# Editing a helical minibinder against a Veillonella nucleotidyltransferase

The starting design is a 63-residue minibinder that lays its second and third helices against a helical stretch of the target, a predicted nucleotidyltransferase from Veillonella (possibly one domain of it). All structures and binding effects described here are inferred by computation, and none has been observed experimentally.

Target sequence: MVQNLDVIKIKALPILKEANVSSAYIFGSHARGEATEFSDIDLLIDYGASTKSMFELSELKYKLAKALNKSVDLVSTNSLRNDYFSKQINKDKICILGE

Starting design: SISREELREIMREAVRVVAERHNLSDEDYQEMQDFFEEAVEKDTDVFDVLDLFLFVARELSKQ

Co-folded model of the target and the binder:
Amino acid sequence: MVQNLDVIKIKALPILKEANVSSAYIFGSHARGEATEFSDIDLLIDYGASTKSMFELSELKYKLAKALNKSVDLVSTNSLRNDYFSKQINKDKICILGE
Amino acid sequence: SISREELREIMREAVRVVAERHNLSDEDYQEMQDFFEEAVEKDTDVFDVLDLFLFVARELSKQ
């Protein structure tokens, strides 16, 4: 069953807040309303000034995947460039945790 | 049941094996050890810590 954006937000927020991220957005197929039951959940995360280790990032991904019962892909705002992929993310994104 | 001391030793060895297999730098190896030492201290459920370890090991394989 495809989870709607409000359900994703409710399940993800406690985990995102515990990780002390600055902001988070849903993008990709879920944000565009094109998700299927097989779609991953794509999140764009702003970690703020701190740099998380690859192990801390893996833990965040793990906790989100467990809570959402779906695979989760995390993209950092710091990794975005002025390219096609980044422009599509910025076009589609929907805020779930902001400042 | 497994004691916290036993879990610490298991995790230290598991981290060492995975770090060696993936040729982690000394810095990354120390970070991994520190991370899982903290996870062991915070979590009393052995299987949750082991599940997290396996997830992290799998993520390292994607690099």

From binder helix 2, D28 touches target M54, E31 and M32 rest on target F55, and F35 spans target F55, E56 and E59. From helix 3, D51, L52 and F55 gather around target Y62, V56 meets target F55, and L60 meets target M54. Binder E59 forms a salt bridge with target K61, which also lies near binder F55 and the like-charged binder K62.

Both chains have an F55 and an E59, so target residues are always labelled as such, and all others belong to the binder. Each round edits the running best, initially the starting design, and is compared with it.

## Round 1: D28Y and F55S

D28, which touches target M54, becomes tyrosine, and F55, which lies against target K61 and Y62, becomes serine. The modelled interface deteriorates, and the variant has no reliable placement. Serine cannot cover the surface that a phenyl ring does, a plausible cause, although D28Y may contribute.

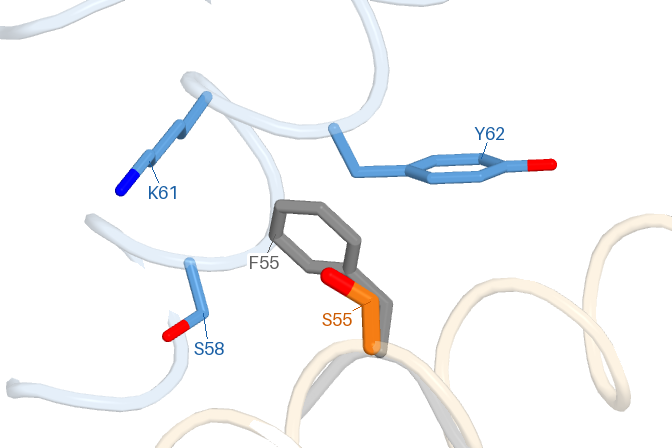
F55S near target S58, K61 and Y62, with the old side chain in gray, the new one in orange and target residues in blue. Each close-up shows one of several predicted models, with close polar atoms joined by dashes; only those that persist from model to model count as bonds in the text.

## Round 2: D51E, L52Y and K62Y

D51 contacts target Y62, L52 contacts target E59 and Y62, and K62 sits near target K61. Replacing all three makes the modelled interface deteriorate, leaving the binding geometry uncertain. Any relief of lysine–lysine repulsion may be outweighed by disturbing the fit around target Y62.

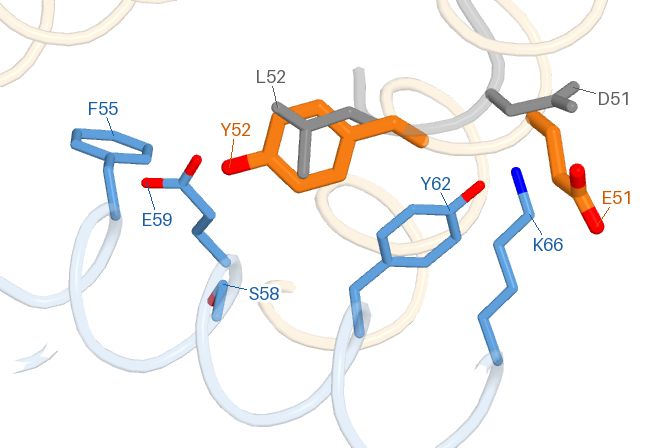
L52Y and D51E with target F55, S58, E59, Y62 and K66.

## Round 3: M11L and E13A

Both edits fall in helix 1, at positions with no persistent target contact. The modelled interface improves, and this variant becomes the running best. Neither new residue engages the target, so contacts do not explain the gain. Leucine and alanine both favor helices and might steady the fold.

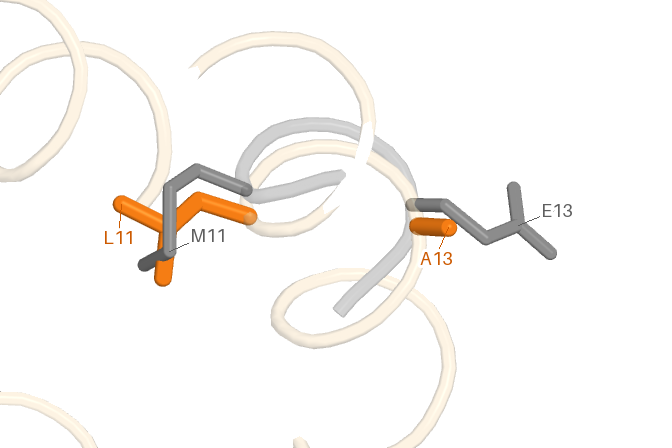
M11L and E13A, with no target residue near enough to be drawn.

## Round 4: E31Y, M32F and E59W

Aromatic rings replace E31 and M32, both on target F55, and E59, the partner of target K61. A sharp deterioration of the modelled interface follows, with no dependable binding arrangement. Tryptophan cannot form the salt bridge, and the two other rings may crowd target F55.

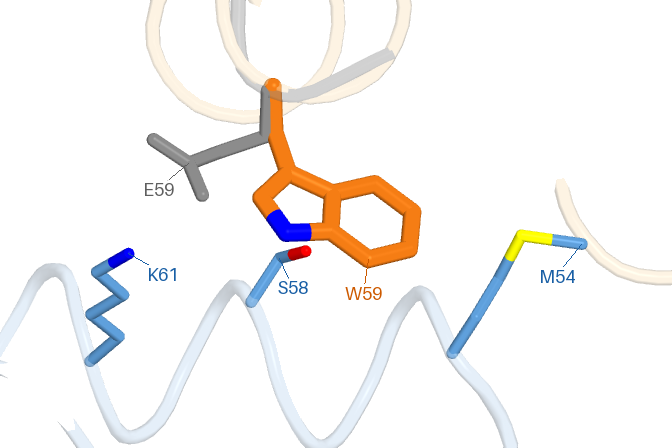
E59W with target M54, S58 and K61, the variant overlaid on the earlier design's pose.

## Round 5: D51E and L52I

In the running best, D51 touches and hydrogen-bonds to target Y62 and pairs with target K66, while L52 lies on target E59 and Y62. With these edits the modelled interface deteriorates greatly, and the binder's position is unresolved. Charge and hydrophobicity are preserved, which points to shape: glutamate reaches farther than aspartate, and isoleucine branches closer to the backbone than leucine.

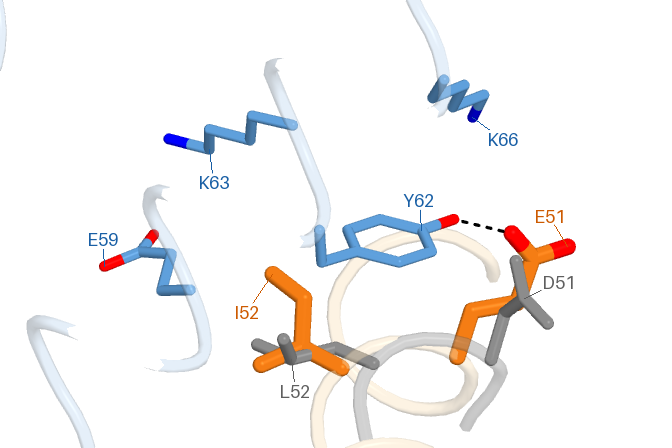
D51E and L52I with target E59, Y62, K63 and K66.

## Round 6: L24Y, F35D and F55Y

Loop residue L24 grazes target F55, F35 covers target F55, E56 and E59, and F55 adjoins target K61 and Y62. The modelled interface deteriorates severely, and no convincing complex emerges. F35D is a likely contributor, since it removes a ring and brings negative charge toward two target glutamates, but the two tyrosines cannot be cleared.

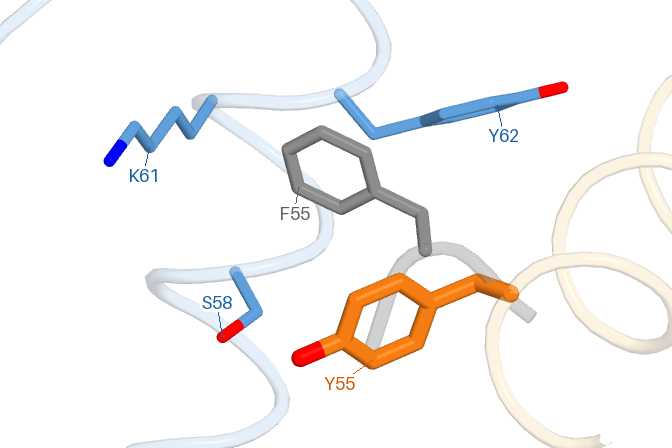
F55Y with target S58, K61 and Y62, the variant overlaid on the earlier design's pose.

## Round 7: E38R, L54F and V56I

E38 and L54 make no lasting target contact, whereas V56 touches target F55. Together, the edits improve the modelled interface, and all three are carried forward.

R38 forms a salt bridge with target E56, and I56 reaches target S58 as well as target F55. F54 stays off the interface, and D28 loses its contact with target M54. Better charge matching and fuller packing could each account for the gain.

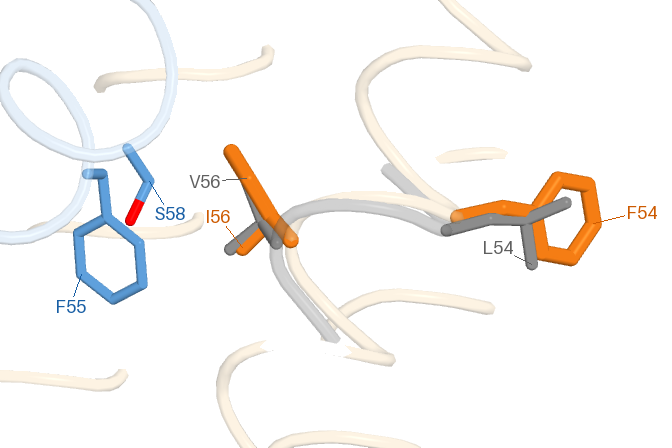
V56I and L54F with target F55 and S58.

## Round 8: F55E and L60M

F55 rests against target K61 and Y62, and L60 now only brushes target M54. The pair of edits causes the modelled interface to deteriorate heavily, with no trustworthy placement. Glutamate could in principle pair with target K61, but, as in round 1, losing the ring's nonpolar surface probably matters more.

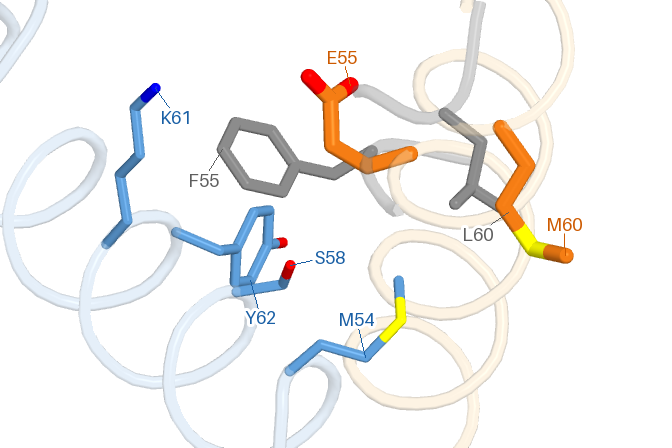
F55E and L60M with target M54, S58, K61 and Y62.

## Round 9: L52M and E59F

Methionine replaces L52, on target E59 and Y62, and phenylalanine replaces E59, which pairs with target K61. Here the modelled interface deteriorates markedly, and the binder finds no well-defined position. The loss may reflect the missing negative charge, a poorer fit of flexible methionine, or both.

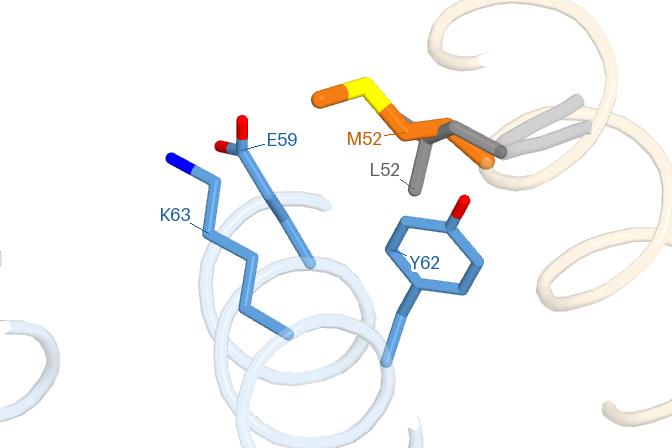
L52M with target E59, Y62 and K63, the variant overlaid on the earlier design's pose.

## Round 10: E31I, D48R and E59D

E31 touches target S53 and F55, while D48 and E59 form salt bridges with target K66 and K61, respectively. The modelled interface is essentially unchanged, and the running best stays.

I31 keeps only the contact with target F55. D59 retains the bridge to target K61 and adds a hydrogen bond to target S58. R48 merely grazes target Y62, but D51 takes up the pairing with target K66, and L60 comes to rest on target F55. Gains and losses may cancel, with both target lysines still paired.

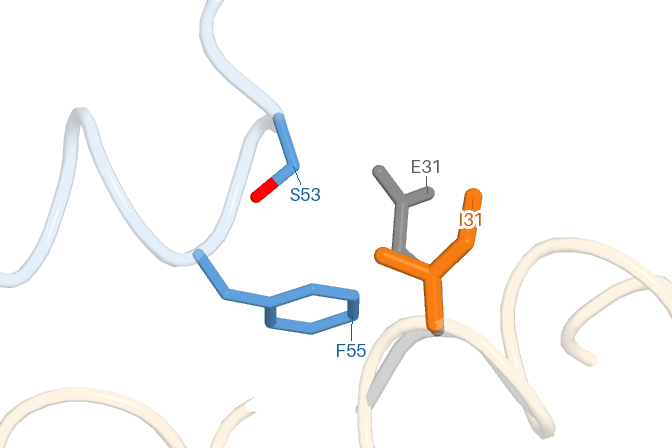
E31I with target S53 and F55.

## Round 11: V17I and L52I

V17, in helix 1, has no regular target contact, and L52 touches target E59 and Y62. Changing both to isoleucine makes the modelled interface deteriorate substantially. I17 remains off the interface, I52 keeps target Y62 but loses target E59, and binder F55 gains target S58. The altered branching at 52 may shift the packing of helix 3, though an effect of V17I on the fold is possible.

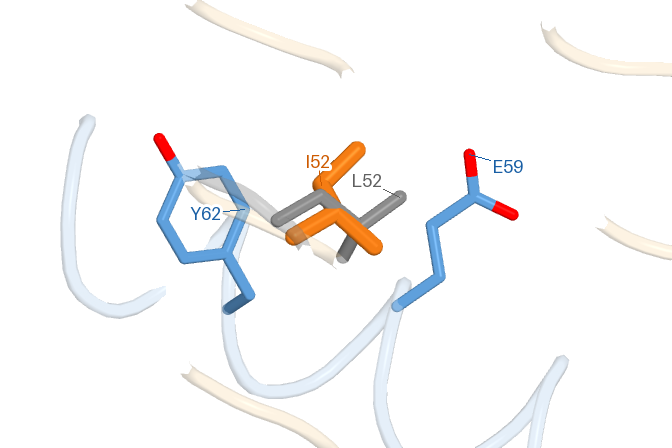
L52I with target E59 and Y62.

## Round 12: L24M and D51S

L24 lightly touches target F55, and D51 both contacts and hydrogen-bonds to target Y62. The result is a large deterioration of the modelled interface. M24 sits more fully on target F55, but S51 hardly reaches target Y62 and the hydrogen bond disappears. Added contact in the loop apparently cannot make up for losing the aspartate.

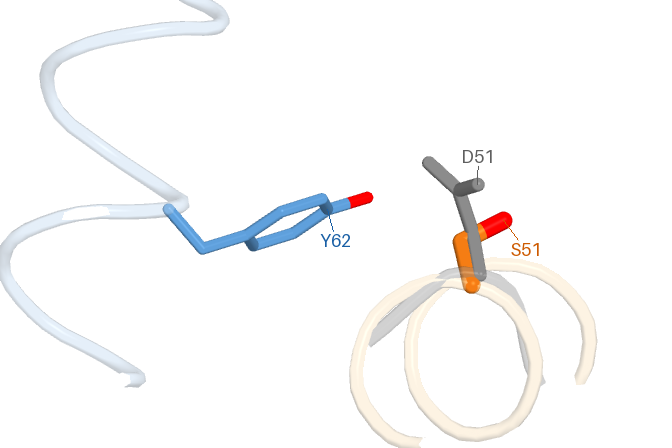
D51S with target Y62.

## Round 13: L24K, E31I and F35K

All three original residues meet target F55, L24 only faintly; E31 also touches target S53, and F35 target E56 and E59. The modelled interface deteriorates sharply, and no credible arrangement is found. E31I was tolerated in round 10, so suspicion falls on the lysines. Although K35 would suit the nearby glutamates in charge, both lysines strip hydrophobic cover from target F55.

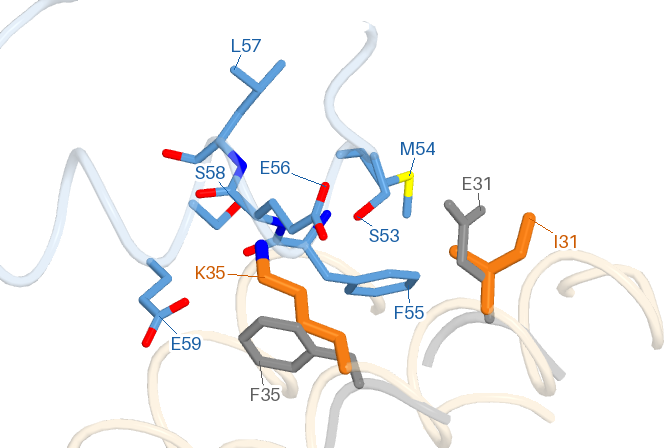
E31I and F35K with target residues S53 through E59, the variant overlaid on the earlier design's pose.

## Round 14: I56M and E59W

I56 lies on target F55 and S58, and E59 pairs with target K61. Under these edits the modelled interface deteriorates greatly, leaving the docking ambiguous. As in rounds 4 and 9, a ring displaces the acid at 59, suggesting that the salt bridge matters. Methionine at 56 may add to the cost.

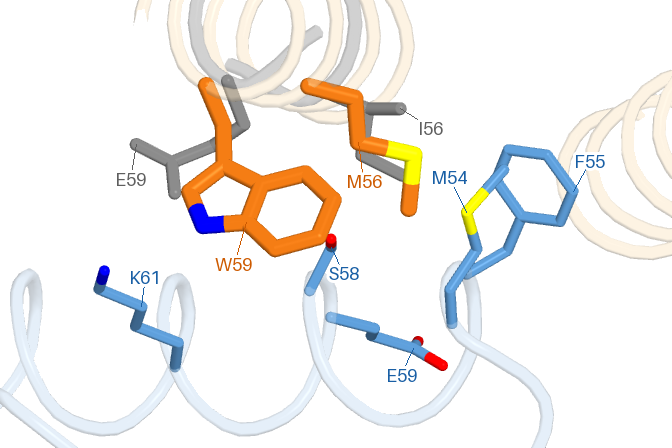
I56M and E59W with target M54, F55, S58, E59 and K61.

## Round 15: E5R and L52I

A charge reversal at E5, which has no stable target contact, accompanies isoleucine in place of L52, on target E59 and Y62. The modelled interface deteriorates by a wide margin. R5 stays clear of the target, I52 keeps both partners, and binder F55 gains target S58. The contacts offer no clear explanation, and they show that losing target E59, as in round 11, is not a general account of L52I.

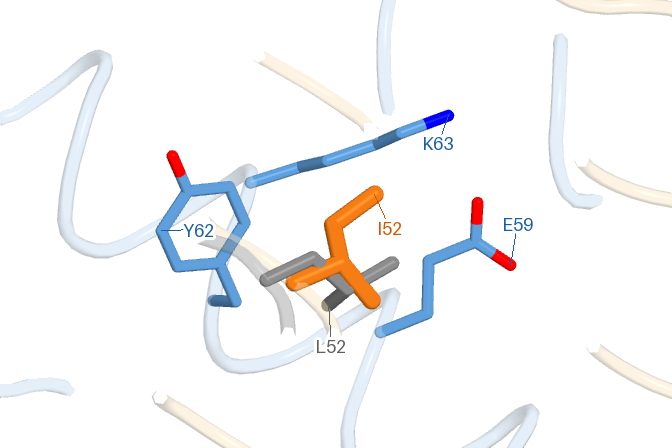
L52I with target E59, Y62 and K63.

## Round 16: D51I and L52M

D51 hydrogen-bonds to target Y62, and L52 rests on target E59 and Y62. With isoleucine and methionine in their places, the modelled interface deteriorates strongly. Both new residues keep the packing partners of the old, but I51 cannot accept the hydrogen bond. Nonpolar contact alone seems insufficient at 51, although L52M may share the blame.

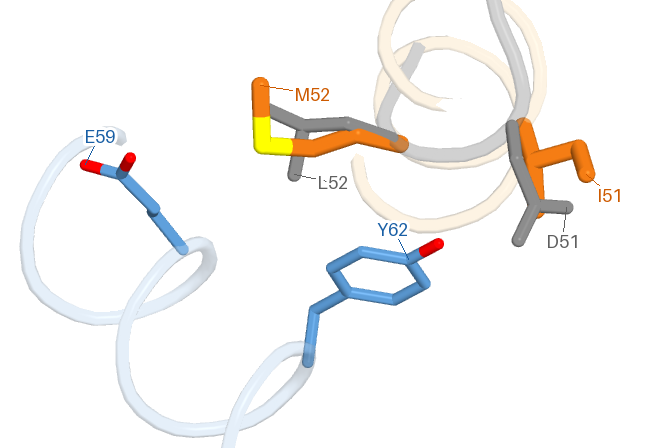
L52M and D51I with target E59 and Y62.

## Round 17: L24V and L52I

Valine replaces L24, at the edge of target F55, and isoleucine replaces L52, on target E59 and Y62. Again the modelled interface deteriorates severely, and the placement is unreliable. L52I has now accompanied large losses with four different partner edits, which suggests that leucine's particular shape matters, even though the edit is never tested alone.

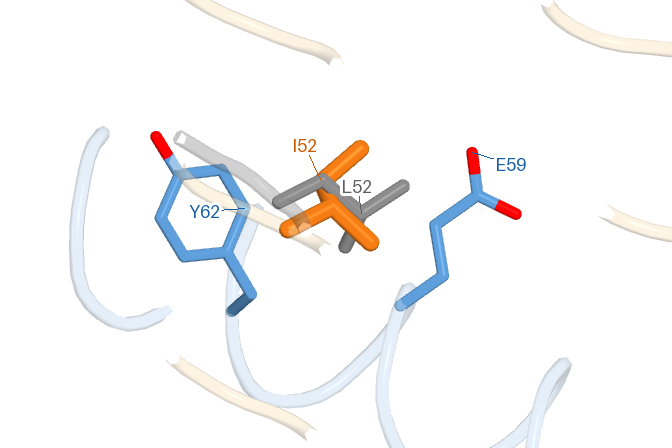
L52I with target E59 and Y62.

## Round 18: A39K and D48E

A39 has no sustained target contact, and D48 forms a salt bridge with target K66. The modelled interface improves, and both edits are kept.

K39 forms a salt bridge with target E59, despite lying near the like-charged target K63. E48 only skims target Y62, and D51 now pairs with target K66. The added bridge is a plausible source of the gain, but its effect cannot be separated from that of D48E.

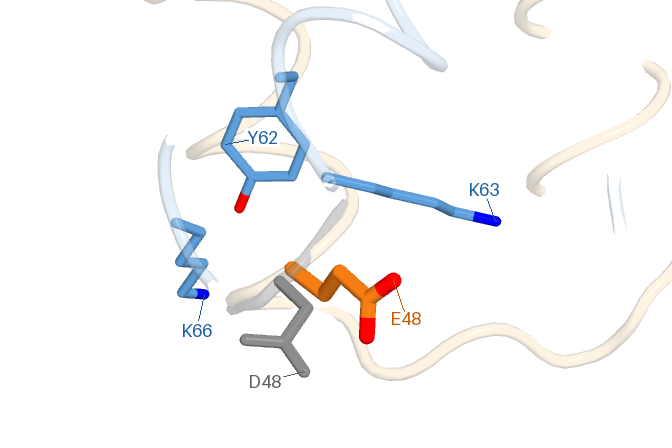
D48E with target Y62, K63 and K66.

## The final design

The round 18 variant is the best overall. It carries M11L, E13A, E38R, A39K, D48E, L54F and V56I, and its modelled interface is confidently placed and greatly improved over the start.

Final design: SISREELREILRAAVRVVAERHNLSDEDYQEMQDFFERKVEKDTDVFEVLDLFFFIARELSKQ

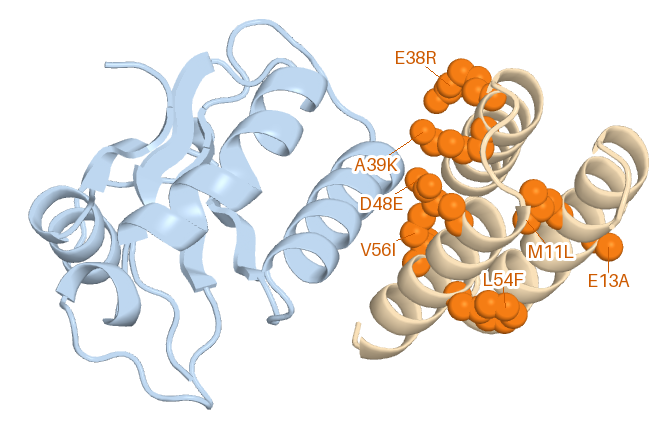
The final complex, with the target in pale blue, the binder in pale orange and side chains that differ from the start as orange spheres.

## What the predictions favor against this target

The predictions favor hydrophobic cover for two target aromatics. Target F55 is enclosed by M32, F35 and I56, with a more tolerant position 31 alongside. Target Y62 is met by leucine at 52, phenylalanine at 55 and aspartate at 51, which hydrogen-bonds to it and can pair with target K66.

Around this core, they favor complementary charges: an acid at 59, glutamate or apparently aspartate, for target K61, and basic residues at 38 and 39 for target E56 and E59. These basic residues add salt bridges from positions that previously had no steady contact, without sacrificing packing.

Changes to avoid are charged residues at 35, aromatics at 59, and replacement of D51, L52 or F55, even by close relatives. Every variant altering L24 also fares much worse, though always alongside an edit at the core. Because all edits come in combination, these preferences are inferences from recurring patterns in the predictions.